# A nanobody against a helix and its neighbouring loops on an SRPBCC protein

A phenylalanine stood out on the target, an SRPBCC family protein from an unclassified Nitrosopumilus. It sat in a helix, next to a methionine and one turn from another phenylalanine. The binder was a nanobody, numbered here sequentially along its chain. All structures and binding outcomes were predicted, and none was measured.

Target sequence: MTARAPPDRVWSIISNIAGLPAWAAGAKKTTYLSKKRRGVGAARLITFEDGSRVEEHVTSWKAGESYTYVATSGLPVRAYVATISIRGARRGTEITWQSFICADMKEKEFAGFLAFMGSFYDSSLGNLKGLLERPRCK

Starting nanobody: QVQLVESGGGLVQAGGSLRLSCAASGSIFFAFLMGWYRQAPGKQRELVAAINAVGTITYADSVKGRFTLSRDNAKNTVYLQMNSLKPEDTAVYYCNVQSFRNYWGQGTQVTVSS

Backbone model:
Amino acid sequence: MTARAPPDRVWSIISNIAGLPAWAAGAKKTTYLSKKRRGVGAARLITFEDGSRVEEHVTSWKAGESYTYVATSGLPVRAYVATISIRGARRGTEITWQSFICADMKEKEFAGFLAFMGSFYDSSLGNLKGLLERPRCK
Amino acid sequence: QVQLVESGGGLVQAGGSLRLSCAASGSIFFAFLMGWYRQAPGKQRELVAAINAVGTITYADSVKGRFTLSRDNAKNTVYLQMNSLKPEDTAVYYCNVQSFRNYWGQGTQVTVSS
């Protein structure tokens, strides 16, 4: 996805790992589980509108470029590793959100879960694009 | 909080029909599986029918051709049409929604008399 905003502005929003309620689809509240708010070892608890909670820990951090995190609770998976990254583009900033998922689901159930995760990323990045392309509230 | 509310259970004679419905009391944000399980006395809870996020429906072999699962996205509601009911279909039927959390209804009794 490409947003019409400079990379530094995009990074300032996505690097606030507790800022998900401003743009991540269905995120109601996000709090820190760690003293660190950035970088490897930063951790967050996300509460969604339906009351579900997901705990995530940052495992890689490239300032201005990307961070990678793992989900440690709240998802029906054996492993969930995700990266959100940005790259300068001709008309703004390209934003990519992708993940590796391993689960004990049957094939048809797993395909449904992957589609659900894809829809979640697409909705959330759409909201983020809208946020970046509008004036900020004071 | 999300609560699942089942309705449509009851007593019916063999060969009869019932329609179960399950509605969320609250916002269902993300659901990758929605459907019905059942538990007969002394037995383990078993899948009856479920629909995934891409619309694929799975039925237990014992109900194929007799039960039909459907979903109304506008109402966040799933339905189970149960036809040609048999005494062995007697069970408590539970609505299930799998999201980031796994939600269960309180159960509705279906009793099929001979």

Each mutant was built on the running best and compared with it.

## The CDR loops and the target helix

The S27T/F29I/F30R/F100Y mutant was predicted to bind less strongly than the starting nanobody. Neither settled into a reliable pose, so there were no contacts to explain the difference.

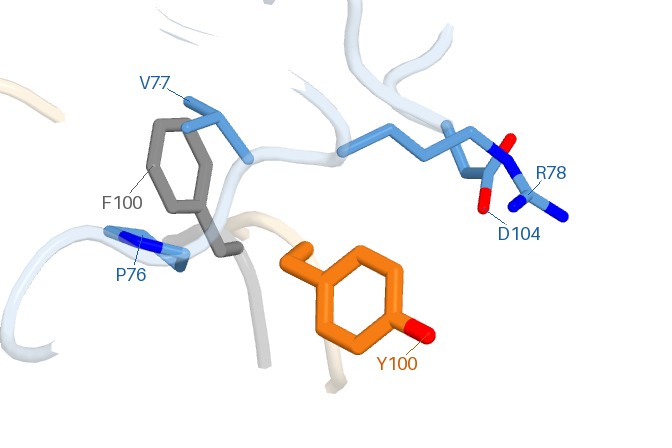
F100Y near target Pro76, Val77 and Arg78, with the old binder overlaid on the new pose, the old side chain gray, the new one orange and target residues blue. Each close-up shows one of several predicted models, with close polar atoms joined by dashes; only those that persist from model to model count as bonds in the text.

What F30L/A53F/T56E/Q98K did was boost predicted binding greatly, making it the running best. A defined pose appeared. The binder's Leu30 lay against target Phe116 and Phe120, and its Phe53 covered Gly112, Ala115, Phe116 and Ser119 on the helix. Binder Glu56 met target Lys108, while binder Lys98 formed a salt bridge with Glu109. The small helix residues probably left room for a ring, though no mutation could be credited alone.

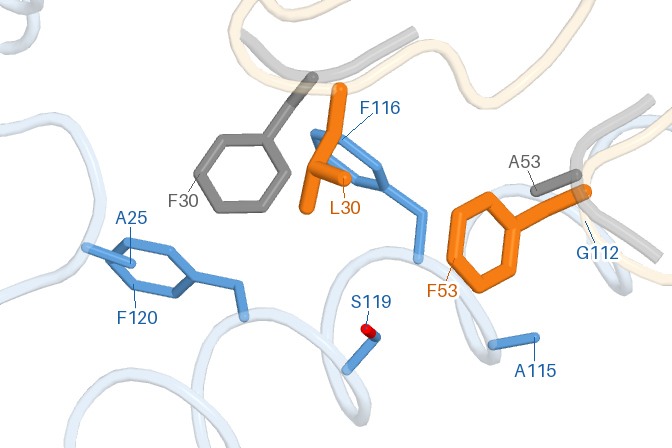
A53F and F30L with target Gly112, Ala115, Phe116 and Phe120.

All told, S27G/L30R/F32K/V54Y bound far more weakly in the model, with no dependable pose. The binder's Phe32 had nestled among target Pro76, Met105, Glu109, Gly112, Phe113 and Phe116. Putting charges there and at position 30 plausibly clashed with this mostly nonpolar surface.

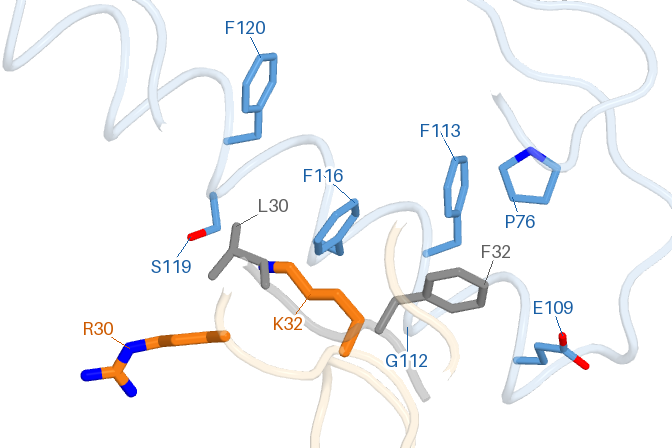
F32K and L30R overlaid on the earlier pose, near target Phe113, Phe116 and Phe120.

For L30P/F32P/F53K/I57L, the predicted affinity declined steeply, and the pose again became uncertain. Three binder side chains around target Phe116 were replaced at once, and the prolines may also have distorted CDR1. Binder Ile57 had hydrogen-bonded to target Lys108 through its backbone, which leucine could in principle also do.

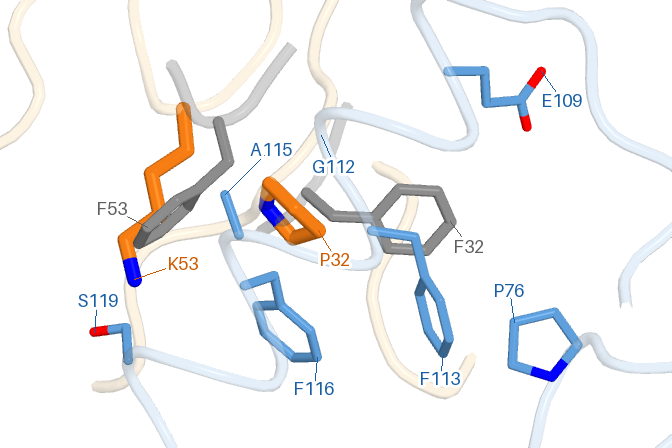
F32P and F53K overlaid on the earlier pose, near target Gly112, Phe113 and Phe116.

## Around the target's Phe116

Following F32H/S99I, the target was expected to be bound worse than by the running best. The binder's His32 kept part of the phenylalanine's footprint but let go of target Pro76 and Gly112. Binder Ile99 leaned on target Phe116, where serine had only grazed, but Leu30 lost its packing. A smaller, more polar ring perhaps suited position 32 less well.

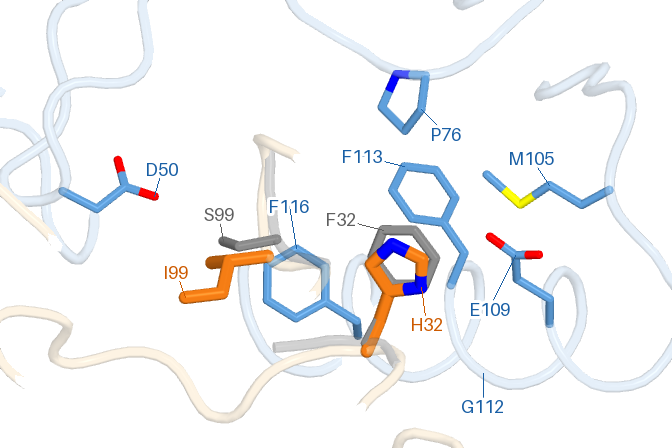
F32H and S99I with target Asp50, Pro76, Phe113 and Phe116.

The F29R/L30I/F32Y/F53I mutant was predicted to bind less strongly. The binder's Phe29 had touched target Ala25, Gly26, Phe116 and Phe120, whereas Arg29 found no lasting partner. Binder Ile30 lost target Phe120, and Ile53 lost Ser119. Since Tyr32 preserved the old ring's contacts, the cost probably came from thinner packing around it.

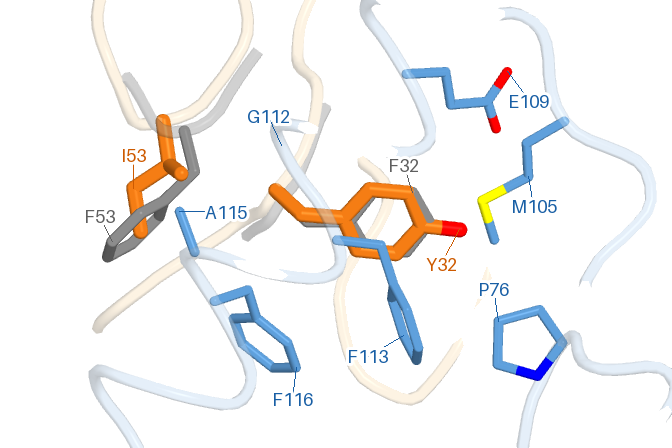
F32Y and F53I with target Pro76, Phe113, Ala115 and Phe116.

What L33P/E56D/Y103N did was reduce predicted binding sharply, leaving no trustworthy pose. The binder's Leu33 had rested on target Glu109, its Glu56 on Lys108, and its Tyr103 had hydrogen-bonded to the side chain and backbone of Asp50. The shorter asparagine may have fallen short of Asp50, or proline may have strained the end of CDR1.

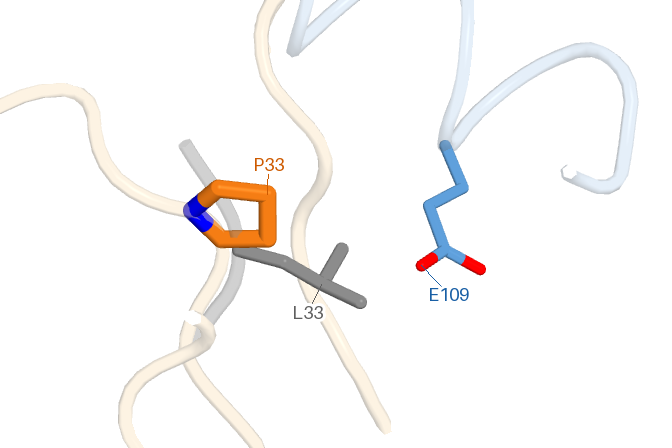
L33P overlaid on the earlier pose, beside target Glu109.

All told, F29V/F32L/F53Y/Y103F was modelled as binding far more weakly, and its placement was unclear. Modest as these swaps looked, they stripped the binder of two rings on target Phe116 and the hydroxyl available to Asp50. Hydrophobicity alone was apparently not enough.

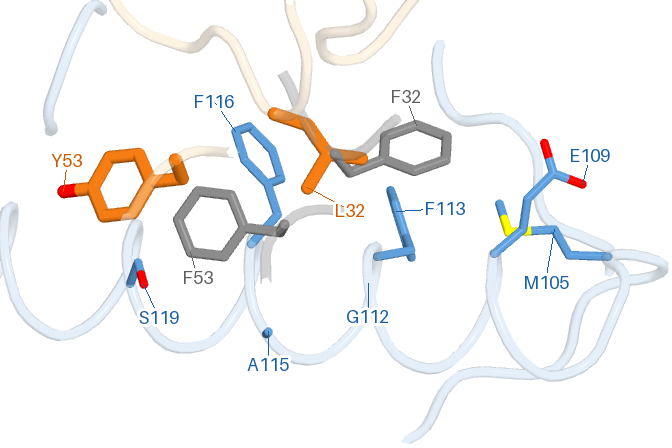
F32L and F53Y with target Gly112, Phe113, Ala115 and Phe116.

For L30G/S99K, the computed affinity fell a long way. The binder's Gly30 only brushed target Phe116, where leucine had covered both it and Phe120. Binder Lys99 skimmed target Asp50 and Pro76 without forming a salt bridge, so little seemed to repay the lost packing.

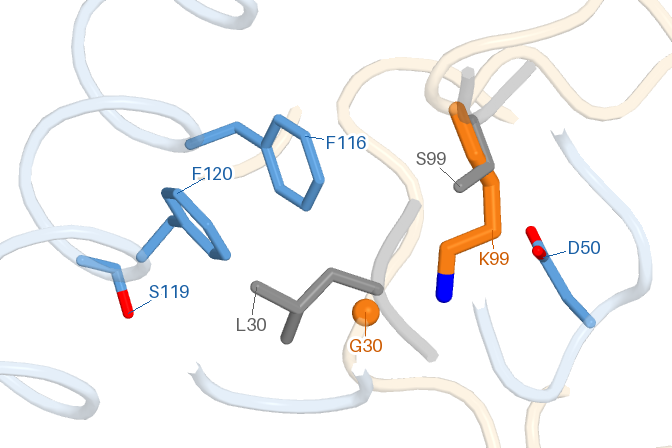
L30G and S99K with target Asp50, Phe116 and Phe120.

Following S27A/L30K/V54L, the target was predicted to be bound less well. The binder's Ala27 kept serine's contact with target Glu49, and Leu54 reached Ala111 and Ala115, where valine had hardly met the helix. But binder Lys30 made only glancing contact with target Phe116, and Tyr103 lost its bond to the Asp50 backbone. The charge at position 30 was the likeliest culprit.

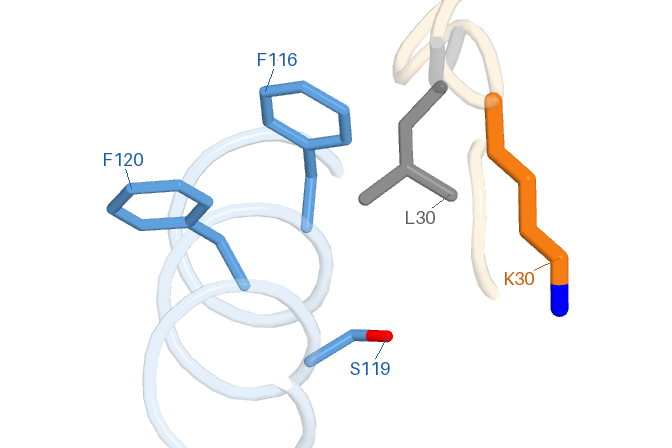
L30K with target Phe116, Ser119 and Phe120.

## The acidic loop and the helix flank

The F29R/F32Y/S99T mutant was predicted to bind more strongly and became the running best. The binder's Arg29 traded phenylalanine's hydrophobic contacts for a salt bridge with target Glu49. Its Tyr32 kept most of the ring packing and added a hydrogen bond to Glu109, while Thr99 hydrogen-bonded to Asp50, which serine had scarcely touched. Binder Leu30 moved from target Phe120 to Phe48. F29R and F32Y had already appeared in a losing mutant, so their value apparently depended on having Thr99 or on keeping Leu30 and Phe53.

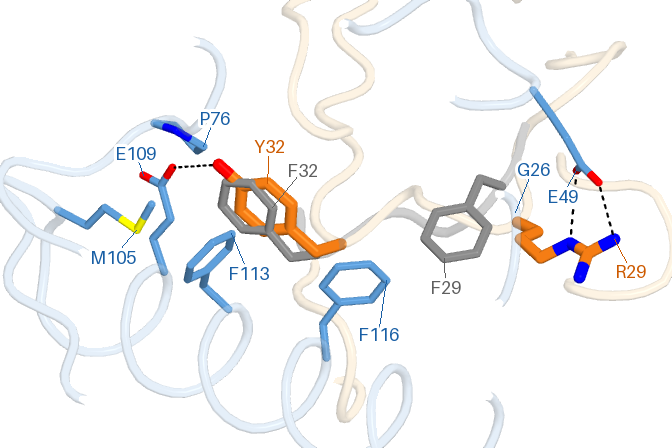
F32Y and F29R with target Glu49, Glu109, Phe113 and Phe116.

What L33N/V54L did was raise predicted binding again, and both mutations were carried forward. The binder's Leu54 once more covered target Ala111 and Ala115, this time with Leu30 intact. Binder Asn33 stayed against target Glu109, and Lys98 added packing there, although Tyr32 lost its hydrogen bond. Fuller coverage of the helix and a polar neighbour for the glutamate could both have helped.

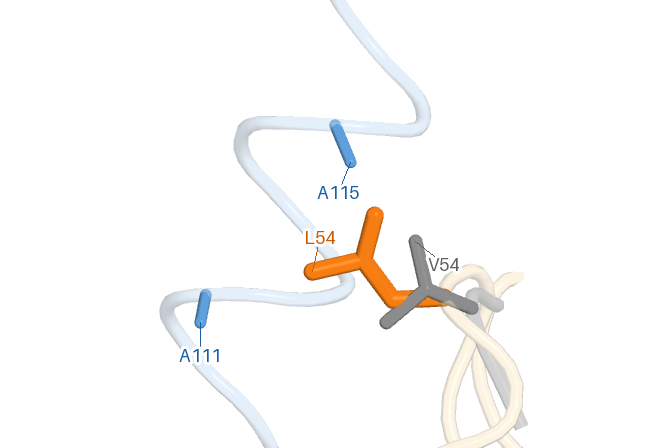
V54L with target Ala111 and Ala115.

All told, A31G/N52I/L54F/E56D bound much more weakly in the prediction, and the pose shifted. The binder's Ile52 could not reproduce asparagine's hydrogen bond to the backbone of target Lys108, while the bulkier Phe54 spread onto Gly112. Binder positions 31 and 56 remained marginal, but Arg29 lost its salt bridge and Leu30 its packing. Reshaping CDR2 may have pulled CDR1 out of place.

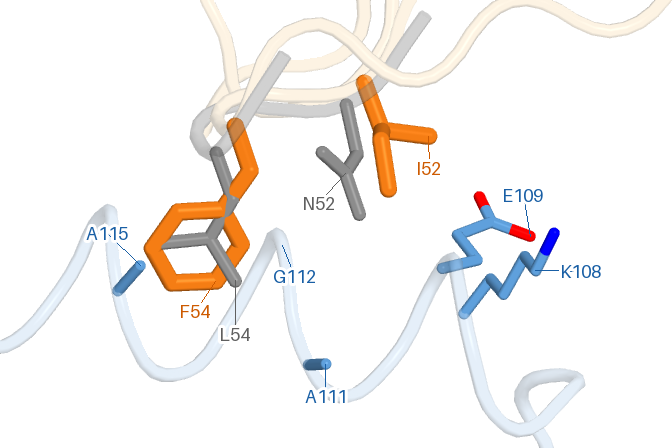
L54F and N52I with target Lys108, Ala111, Gly112 and Ala115.

## CDR3, CDR1 and the patch around target Phe48

For F100Q/R101Q, the predicted affinity dropped heavily. The binder's Phe100 had sat among the target's Phe48, Val54, Leu75, Phe113, Phe116 and Met117, and glutamine retained only Phe48. Binder Gln101 barely reached target Ser52, where arginine had rested, and the Arg29 salt bridge also went. Removing the ring from such a greasy pocket was probably the main cost.

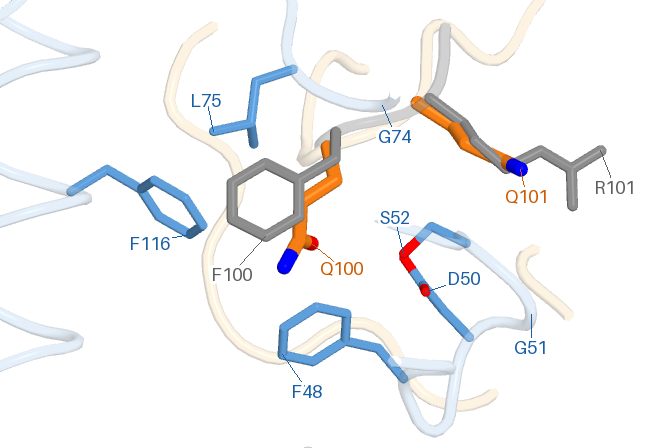
F100Q and R101Q with target Phe48, Ser52, Leu75 and Phe116.

Following S27G/L30M/N33R/F100V, the target was expected to be bound far worse, and no convincing pose emerged. Valine at binder position 100 was presumably too short for the pocket. The binder's Ser27, Leu30 and Asn33 had all touched the target too, so the blame could not be divided.

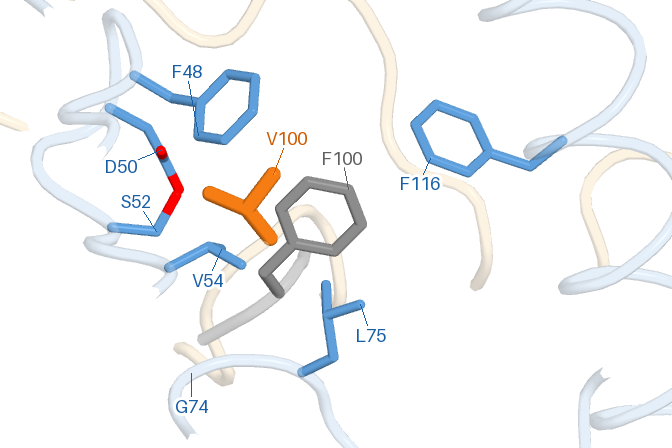
F100V overlaid on the earlier pose, near target Phe48, Val54, Leu75 and Phe116.

The K98R/F100I/R101H mutant was predicted to bind much less strongly. The binder's Arg98 kept the salt bridge to target Glu109, but Ile100 lay against Ser52, Gly74 and Leu75, having lost the target's phenylalanines. Binder His101 only grazed target Ser52. Again, a smaller side chain seemed unable to stand in for the ring at position 100.

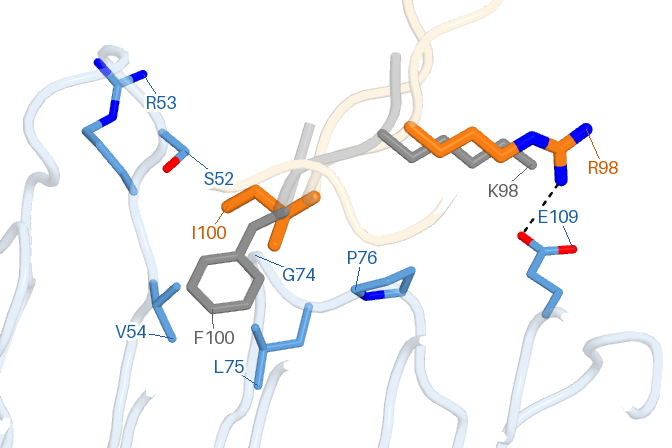
F100I and K98R with target Ser52, Gly74, Leu75 and Glu109.

What R29L/Y32F did was cut predicted binding severely. The binder's Phe32 touched the same residues as tyrosine, while Leu29 exchanged the salt bridge with target Glu49 for packing on Phe48 and Phe116. Binder Leu30 lost target Phe48, and Thr99 and Tyr103 each lost a contact with Asp50. This suggested that the arginine had helped hold the binder against the acidic loop, though it was not tested alone.

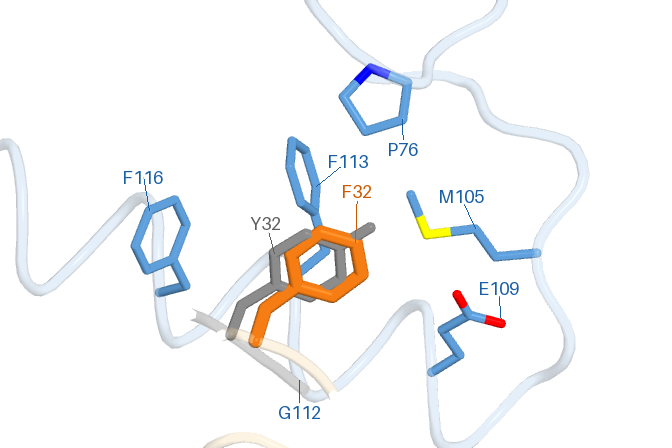
Y32F with target Pro76, Met105, Glu109, Phe113 and Phe116.

## What the target wants

The best design overall carried F29R/F30L/F32Y/L33N/A53F/V54L/T56E/Q98K/S99T. It had a confidently modelled interface and was predicted to bind far better than the start.

Final nanobody: QVQLVESGGGLVQAGGSLRLSCAASGSIRLAYNMGWYRQAPGKQRELVAAINFLGEITYADSVKGRFTLSRDNAKNTVYLQMNSLKPEDTAVYYCNVKTFRNYWGQGTQVTVSS

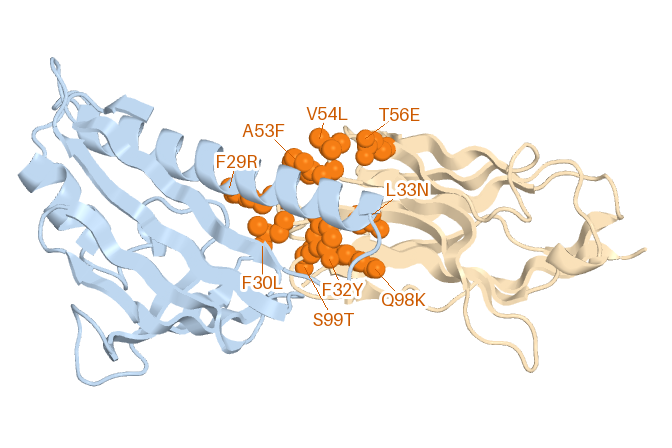
The final complex, with the target pale blue, the binder pale orange and side chains that differ from the start as orange spheres.

The predictions favored a hydrophobic core around target Phe116, built from the binder's Leu30, Phe53 and Phe100 and a large ring at position 32, best seen as tyrosine. Binder Leu54 extended it over the helix alanines.

At the rim they favored polar partners: binder Arg29 for target Glu49, Thr99 and Tyr103 for Asp50, Lys98 for Glu109, and Asn52 for the Lys108 backbone.

They disfavored mutants with a charge or glycine at binder position 30, proline in CDR1, smaller side chains in place of the core rings, or no hydrogen-bonding group at 52 or 103. Because mutations always came in groups, each of these preferences remained an inference.